A glutamate sits on a strand at the heart of this site, with a tyrosine, a methionine and a leucine nearby and more acidic side chains around them. It belongs to the target, a DUF2283 domain-containing protein from an Acidimicrobiia bacterium, and the binder is an antibody Fv. Every structure and every verdict on binding here is computed, not measured.

Target sequence: MIFSYDYDADALYIEITDSPVARTRQFDEGTMVDLDESGEVVGIEVLRPARAWPLKVIRASYELPDGDARILDSLWAQDPPRPYPFTRPPAFVS

Starting design: VH: EVQLVESGGGLVQPGGSLRLSCAASGFTFSSFYMVWVRQAPGKGLEWVAFITNFGGDTYYADTMKGRFTISRDNSKNTLYLQMNSLRAEDTAVYYCTRSQHFFSNFEVWGQGTLVTVSS VL: DIQMTQSPSSLSASVGDRVTITCSASSSINFLYWYQQKPGKSPKPWIYRRSNLASGVPSRFSGSGSGTDFTLTISSLQPEDFATYYCQHSGYYSLTFGQGTKVEIK

Computed backbone of the complex, before any changes:
């Protein structure tokens, strides 16, 4: 599983597989799931991923690899929440 | 057939304004993010602005920020680019393109509309 | 902003040649896209997410690379492959294109 995060846009892509994308399903404005020809998840795009985005609904709709699902639960779906890693880096002094 | 058709380009003086339109057909417009990309004569491609499918998020290249405004009207299947305070370096063919989401390629491109900024 | 630098800016090659175009990013990136553009035409999607061919792209095209260095390769150049190729990054700070690589007939 590979994370790609654009700090200026506050946009995240969670890549599950490197398969070709056959179709995309939108879960809300800013949450997209890319699917391969078999209907398996290729990746998830989330705009403003600190918000309450529908990870639980996505996990109910699609089976993710167990290791990947655990990592996503540790970042967003746990109670209490764990430290959130997708933030703008501090400005450099120089 | 999926089509994007730009219009509204023309000759304008520096400091002037233009509004570009992009008419979409052959697909569900509200299911796609929309993008403006430009190409100065004999030069490479430069992205301009990006808008989500319902307009909740907009993004601009730094050189256009504060001068250009991207918008869409999903009821008319139309994307817009309002360009203000135009400069000679804004002279380009402006392409409308669609994207499935932010981290995606630009799938379908219009034929472009030429904007010429000259005294 | 992430700078995308393509090399070479132009090249001349014969039909049947193996052609390699490189795209270098000023910082590490995960996603790189390639476009083909012929004179007077709009760009066409060519390769997405590093190595996936867009629909209708011949199998003689391939993409590879990671981190800061990416390549587009044509295993055996055909007459219809003479065009300008652009790389594009969508991520870190902004959307950017490389300056393009023009592939010409020798």
């Amino acid at each position: 599983m590979i994370f790609s995060y654009d700090y200026d846009a506050d946009a995240l892509y969670i890549e599950i597989t490197d398969s070709p994308v056959a179709r995309t399903r939108q879960f809300d404005e800013g949450t997209m799931v890319d699917l391969d020809e078999s209907g398996e998840v290729v990746g998830i795009e989330v705009l403003r991923p600190a918000r309450a985005w529908p990870l639980k609904v996505i996990r109910a709709s699609y089976e993710l690899p167990d290791g990947d699902a655990r990592i996503l639960d540790s970042l967003w779906a746990q109670d209490p929440p764990r430290p959130y890693p997708f933030t703008r880096p501090p400005a450099f002094v120089s | 057939e999926v089509q994007l058709v730009e219009s509204g380009g023309g000759l304008v003086q520096p400091g002037g304004s233009l509004r570009l339109s992009c008419a979409a057909s052959g697909f569900t417009f509200s299911s796609f993010y929309m993008v403006w990309v430009r190409q100065a004569p004999g030069k490479g491609l430069e992205w301009v602005a990006f808008i989500t499918n319902f307009g909740g998020d907009t993004y601009y290249a730094d050189t256009m920020k504060g001068r250009f405004t991207i918008s869409r009207d999903n009821s008319k299947n139309t994307l817009y680019l309002q360009m203000n305070s135009l400069r000679a370096e804004d002279t380009a063919v402006y392409y409308c393109t669609r994207s499935q989401h932010f981290f995606s390629n630009f799938e379908v491109w219009g034929q472009g509309t030429l904007v010429t900024v000259s005294s | 902003d992430i700078q995308m630098t393509q090399s070479p800016s132009s090249l001349s090659a014969s039909v049947g040649d193996r052609v390699t175009i490189t795209c270098s990013a000023s910082s590490s990136i995960n996603f790189l896209y390639w476009y083909q553009q012929k004179p007077g035409k709009s760009p066409k999607p060519w390769i997405y997410r590093r190595s996936n061919l867009a629909s209708g792209v011949p199998s003689r095209f391939s993409g590879s690379g990671s981190g800061t260095d990416f390549t587009l390769t044509i295993s055996s150049l055909q007459p219809e492959d003479f065009a300008t190729y652009y790389c594009q990054h969508s991520g870190y700070y902004s959307l950017t294109f490389g300056q393009g690589t023009k592939v010409e007939i020798k």

Binder residues are marked VH or VL and numbered sequentially along each chain; unmarked residues are the target's. At the start, the glutamate, Glu45, hydrogen bonds to VH His101 and to the backbone of VH Phe102 and VH Phe103, all in CDR-H3. In CDR-L2, VL Arg49 and VL Arg50 form salt bridges with target Glu15.

What happens with VH Asn53 to Leu and VH Phe102 to Trp?

Prediction: The mutant ranks lower than the starting design. VH Leu53, in CDR-H2, gives up a hydrogen bond to Gln26 and rests on Tyr7. VH Trp102 leaves Asp6, Ala9 and Ala11 for Phe3, Pro85 and Phe86 as the binder shifts. The larger ring may not fit the old spot, though either mutation could be responsible.

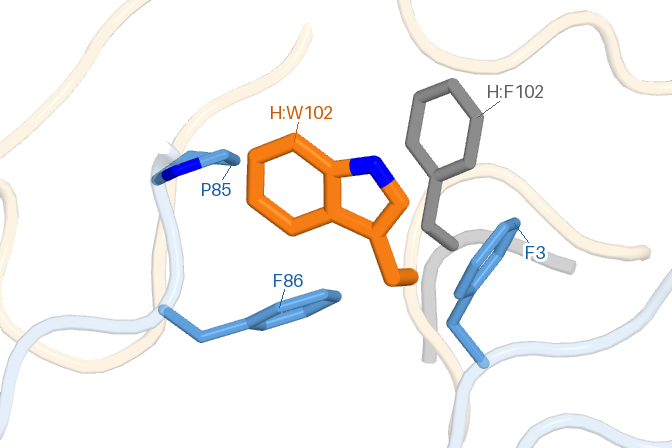
VH Phe102 (gray) to Trp (orange) with target Phe3, Pro85 and Phe86 (blue), the old binder laid onto the new pose. In every panel, a dashed line is a polar contact in that particular model; a bond that most other predictions lack is treated as absent in the text.

How about VH His101 to Tyr, VH Phe102 to Ile and VL Arg50 to Lys?

Prediction: This ranks far lower than the start. The mutant cannot be placed reliably, so only the old contacts offer clues. VH His101 nestled against Tyr13 and Met32 while hydrogen bonding to Asp34 and Glu45, an arrangement a longer tyrosine probably cannot copy. VL Arg50 paired with Glu15 and Asp18, which lysine may span less well.

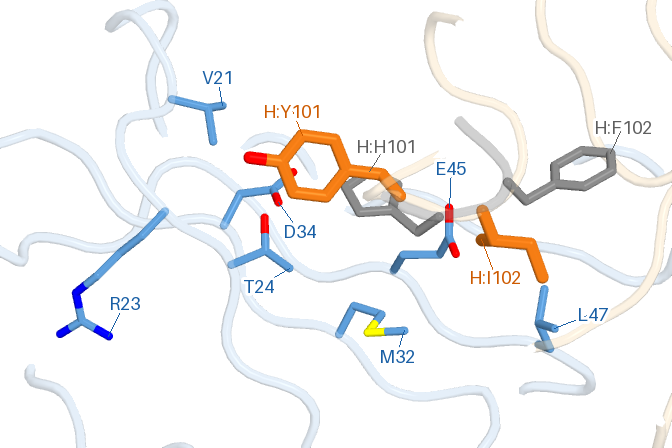
VH His101 to Tyr and VH Phe102 to Ile, laid onto the earlier pose near target Met32, Asp34, Glu45 and Leu47.

What do VH Phe54 to Tyr and VL Gly91 to Trp do?

Prediction: The rank is about the same, and the starting design stays. Either ring at VH position 54 lies against Glu29, although the mutant lacks the backbone hydrogen bond to it. VL Gly91 only grazed Asp6, and tryptophan finds no lasting partner despite its size.

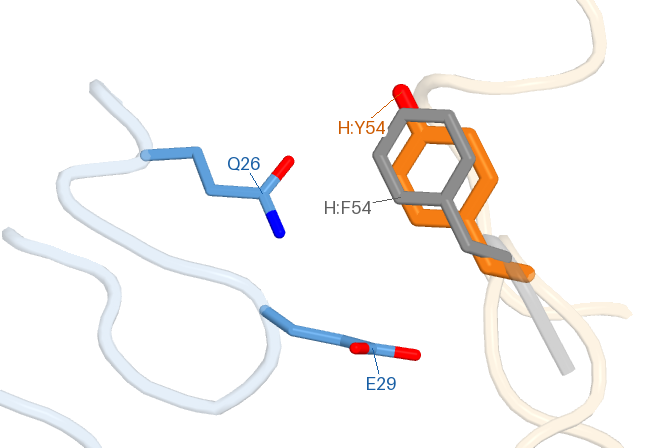
VH Phe54 to Tyr beside target Gln26 and Glu29.

Where do VL Tyr48 to Leu and VL Tyr92 to Gln lead?

Prediction: The mutant ranks higher and becomes the best design so far. The framework leucine drops the tyrosine's hydrogen bond to the Val21 backbone. In CDR-L3, where VL Tyr92 only brushed Asp6 and Tyr7, the glutamine's backbone bonds to Asp6. VH Tyr33 and VH Tyr59 also gain bonds to the backbone of Gly30 and Ala9 respectively, so the benefit may be spread across the interface.

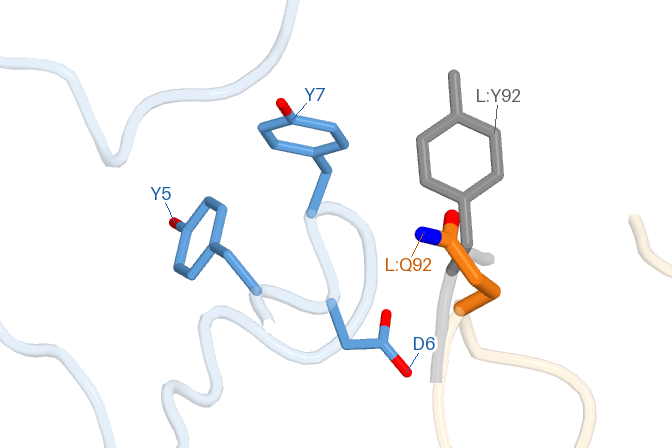
VL Tyr92 to Gln with target Tyr5, Asp6 and Tyr7.

With those mutations kept, what follows from VH Tyr59 to Leu and VL Phe31 to Val?

Prediction: The ranking hardly moves, and neither is adopted. VH Leu59 touches Asp8 and Ala9 but has no hydroxyl to bond to the Ala9 backbone. VL Val31 loses the phenylalanine's contact with Tyr13. New backbone pairing of VL Gln92 with Tyr5 and Tyr7 may offset these losses.

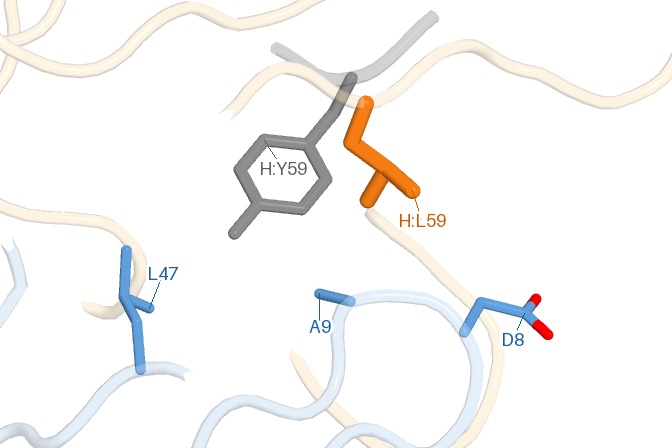
VH Tyr59 to Leu near target Asp8, Ala9 and Leu47.

How does VL Arg49 to Ile fare alongside VL Tyr93 to Met?

Prediction: The pair ranks far lower than the best design so far, with no dependable model of the complex. VL Arg49 had a salt bridge to Glu15, which isoleucine cannot make. VL Tyr93 lay on Asp8 and bonded to Asp6 through its backbone. Removing a positive charge beside this acidic surface is a plausible cause, but it is not tested alone.

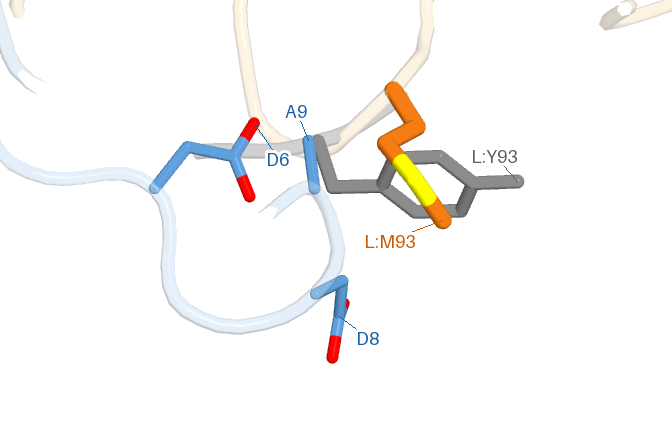
VL Tyr93 to Met with target Asp6, Asp8 and Ala9.

What about VH Gln100 to Val on its own?

Prediction: It ranks about level and is set aside. Valine leans on Thr24 as glutamine did, which suggests that this contact does not need the amide.

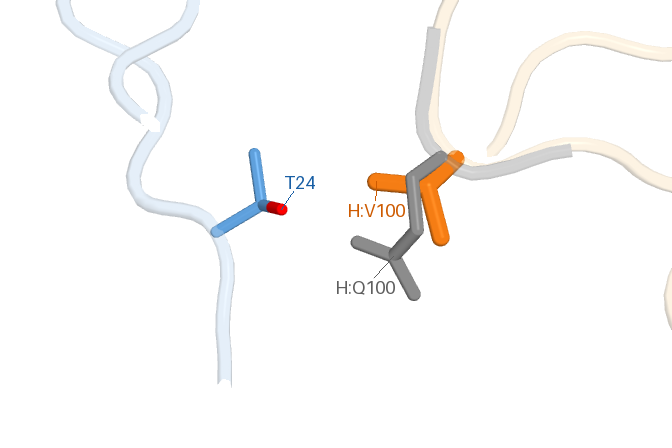
VH Gln100 to Val next to target Thr24.

What is the effect of VH Tyr33 to Asn?

Prediction: This single mutation ranks far lower. The CDR-H1 tyrosine covered Met32 and Leu47 and hydrogen bonded to the Gly30 backbone, whereas asparagine scarcely reaches Gln26. The binder shifts, bringing VH Asp57 close to the similarly charged Glu29. The ring seems to help seat the antibody on this hydrophobic patch.

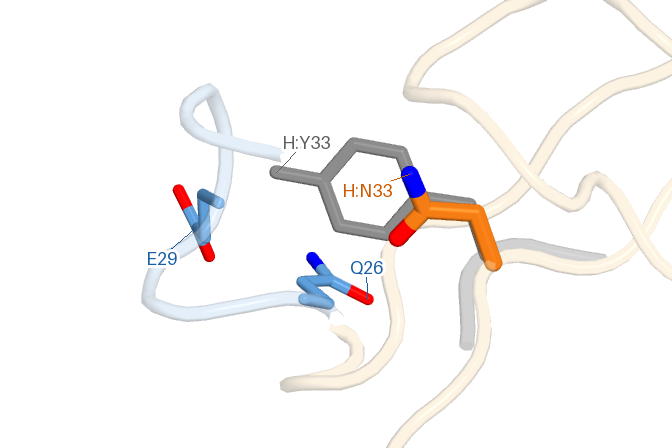
VH Tyr33 to Asn with target Gln26 and Glu29, the old binder laid onto the new pose.

And VH Tyr33 to Arg, paired with VL Arg50 to Asn?

Prediction: The mutant ranks far lower, and no trustworthy placement emerges. Arginine is long, but its charged tip is probably a poor substitute for a ring on Met32 and Leu47. Asparagine, meanwhile, lacks the charge that VL Arg50 offered Glu15. Either loss could contribute.

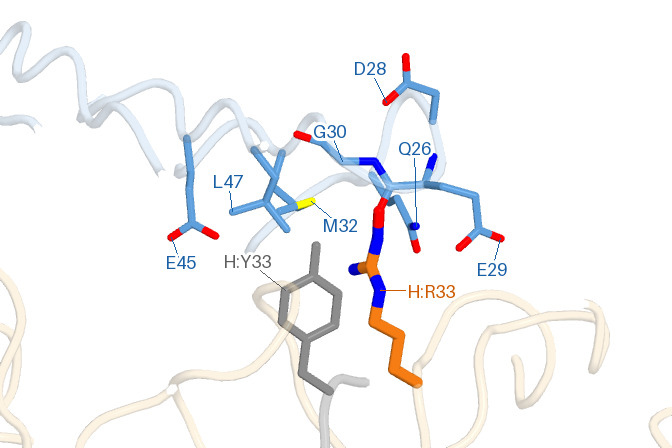
VH Tyr33 to Arg among target residues including Glu29, Gly30, Met32 and Leu47.

How does the design respond to VL Asn30 to Ile?

Prediction: It ranks lower. This CDR-L1 position still touches Ser4 but no longer hydrogen bonds to it. Elsewhere, VL Arg49 trades its salt bridge with Glu15 for contact with Tyr13. A polar partner appears to suit the serine better.

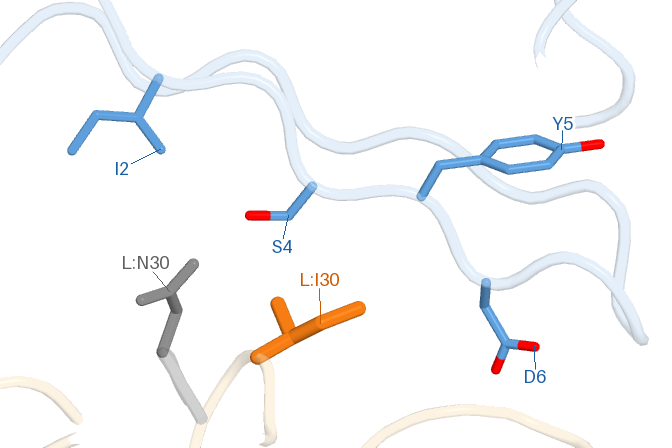
VL Asn30 to Ile beside target Ile2, Ser4, Tyr5 and Asp6.

What comes of combining VH Gln100 to Val, VH Phe102 to Ile and VL Asn52 to His?

Prediction: The combination ranks higher, and all three are carried forward. VH Val100 stays on Thr24. VH Ile102 keeps the backbone bond to Glu45 and the contact with Ala11, but packs against Glu45 and Leu47 in place of Asp6 and Ala9. VL His52 keeps the contact with Pro20 and adds a hydrogen bond to the Asp18 backbone. Since the valine alone changed little, the gain likely involves one or both of the others.

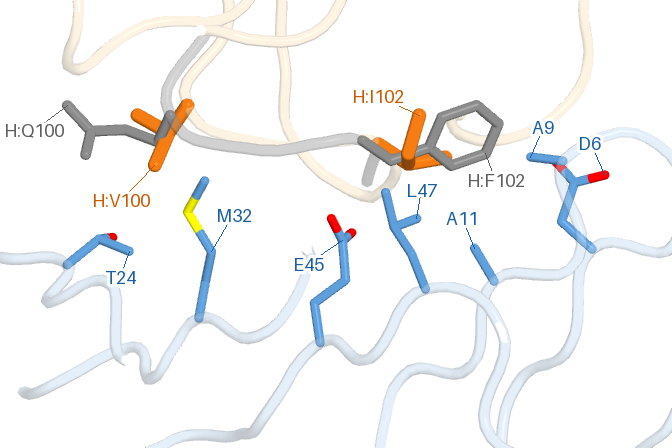
VH Phe102 to Ile and VH Gln100 to Val with target residues including Ala11, Thr24, Glu45 and Leu47.

What does VH Ile102 to Ala do?

Prediction: Alanine ranks lower, so isoleucine stays. The backbone bond to Glu45 survives, but the packing against Ala11, Glu45 and Leu47 disappears. The side chain apparently adds something of its own by filling this space.

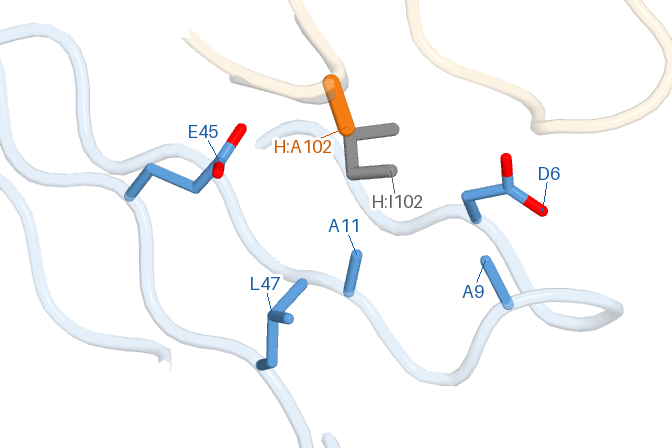
VH Ile102 to Ala near target Ala11, Glu45 and Leu47.

How do VH Phe54 to Tyr, VH His101 to Tyr and VL Phe31 to Tyr perform together?

Prediction: They rank far lower, leaving the binder's position uncertain. Before, VH Phe54 rested on Glu29, VL Phe31 lay on Ser4 and Tyr13, and VH His101 bonded to Asp34 and Glu45. VH Tyr54 was tolerated earlier, while both mutants with VH Tyr101 fall steeply. That casts suspicion on losing the histidine, without proving it.

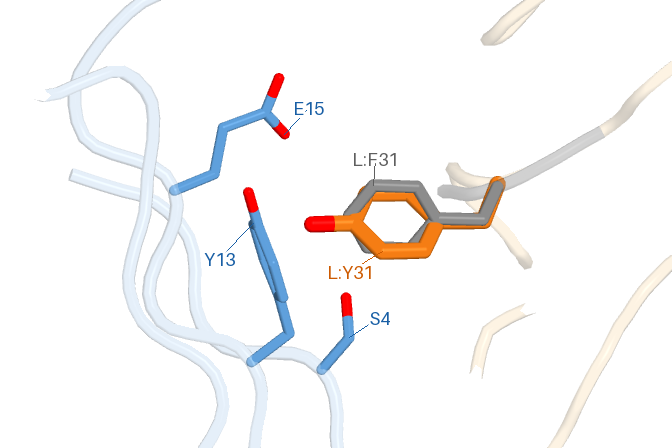
VL Phe31 to Tyr, laid onto the earlier pose by target Ser4, Tyr13 and Glu15.

Where does VL Phe31 to Leu land?

Prediction: It ranks higher and is kept. Leucine gives up Ser4 but holds on to Tyr13, which valine did not. Next door, VL Asn30 gains contact with Ile2 and a hydrogen bond to the Phe3 backbone, and VL Arg49 packs against Glu15. Leucine may be long enough to reach Tyr13 while leaving its neighbors room to settle.

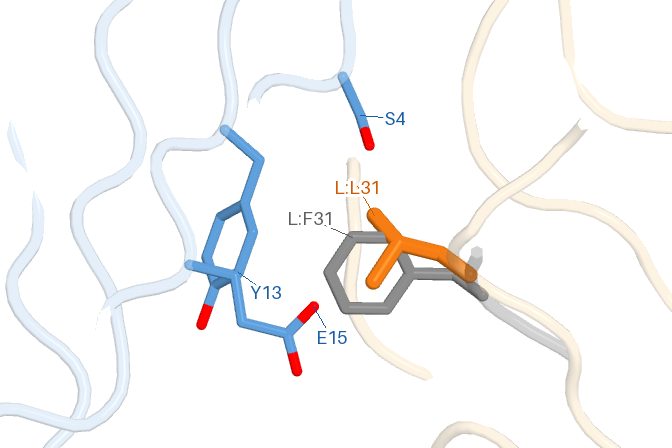
VL Phe31 to Leu with target Ser4, Tyr13 and Glu15.

What changes with VH Asp57 to His and VL Ser94 to Tyr?

Prediction: The rank is essentially unchanged, and neither is kept. VH His57 swaps a salt bridge with Arg48 for packing on Leu47 and Arg48. Where serine made only glancing contact, VL Tyr94 covers Asp8 and Ala9 and forms hydrogen bonds with Asp6 and Asp8. However, VH Phe103 loses Ser4 and Tyr5, so gains and losses may cancel.

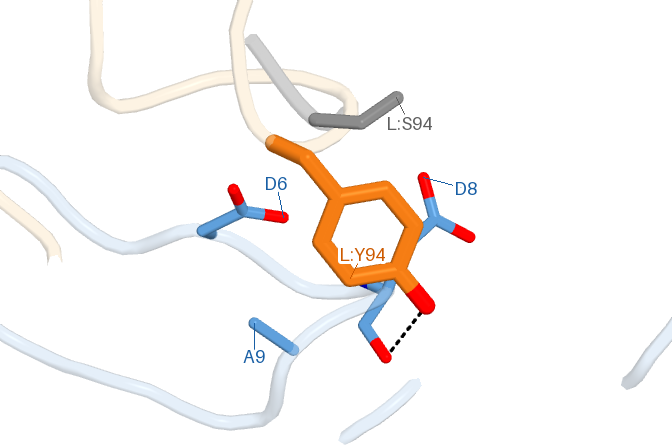
VL Ser94 to Tyr beside target Asp6, Asp8 and Ala9.

The best design overall carries VH Gln100 to Val, VH Phe102 to Ile, VL Phe31 to Leu, VL Tyr48 to Leu, VL Asn52 to His and VL Tyr92 to Gln. It ranks far higher than the start, and its interface is predicted with confidence.

Final design: VH: EVQLVESGGGLVQPGGSLRLSCAASGFTFSSFYMVWVRQAPGKGLEWVAFITNFGGDTYYADTMKGRFTISRDNSKNTLYLQMNSLRAEDTAVYYCTRSVHIFSNFEVWGQGTLVTVSS VL: DIQMTQSPSSLSASVGDRVTITCSASSSINLLYWYQQKPGKSPKPWILRRSHLASGVPSRFSGSGSGTDFTLTISSLQPEDFATYYCQHSGQYSLTFGQGTKVEIK

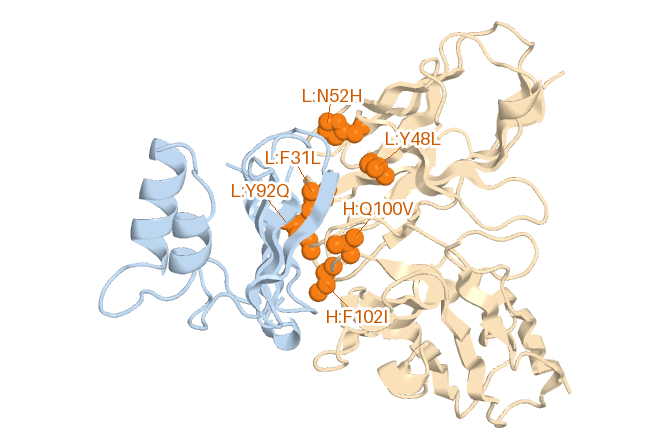
The whole final complex, with the target pale blue, the binder pale orange and side chains that differ from the start as orange spheres.

The predictions favor a CDR-H3 built around target Glu45. That means histidine at VH 101 bridging Asp34 and Glu45, a medium hydrophobic side chain such as isoleucine at VH 102, and backbone bonds from VH 102 and VH 103. VH Phe103 spreads over the neighboring strands, though no mutant tests it. Beside this loop, they favor tyrosine at VH 33 on Met32.

In the light chain, the favored design keeps arginines at VL 49 and VL 50 facing Glu15 and Asp18, with VL His52 bonding to Asp18 and the VL Gln92 backbone pairing with Tyr5, although these positions change only in combinations. Single mutations support asparagine at VL 30 for Ser4 and leucine at VL 31 for Tyr13. VH 54, VH 57, VH 59 and VH 100 look more forgiving.

The predictions argue against losing the ring at VH 33, trimming VH 102 to alanine, or putting isoleucine at VL 30. With less certainty, they also argue against tyrosine at VH 101, tryptophan at VH 102, and replacing the arginines that meet the target's acidic edge.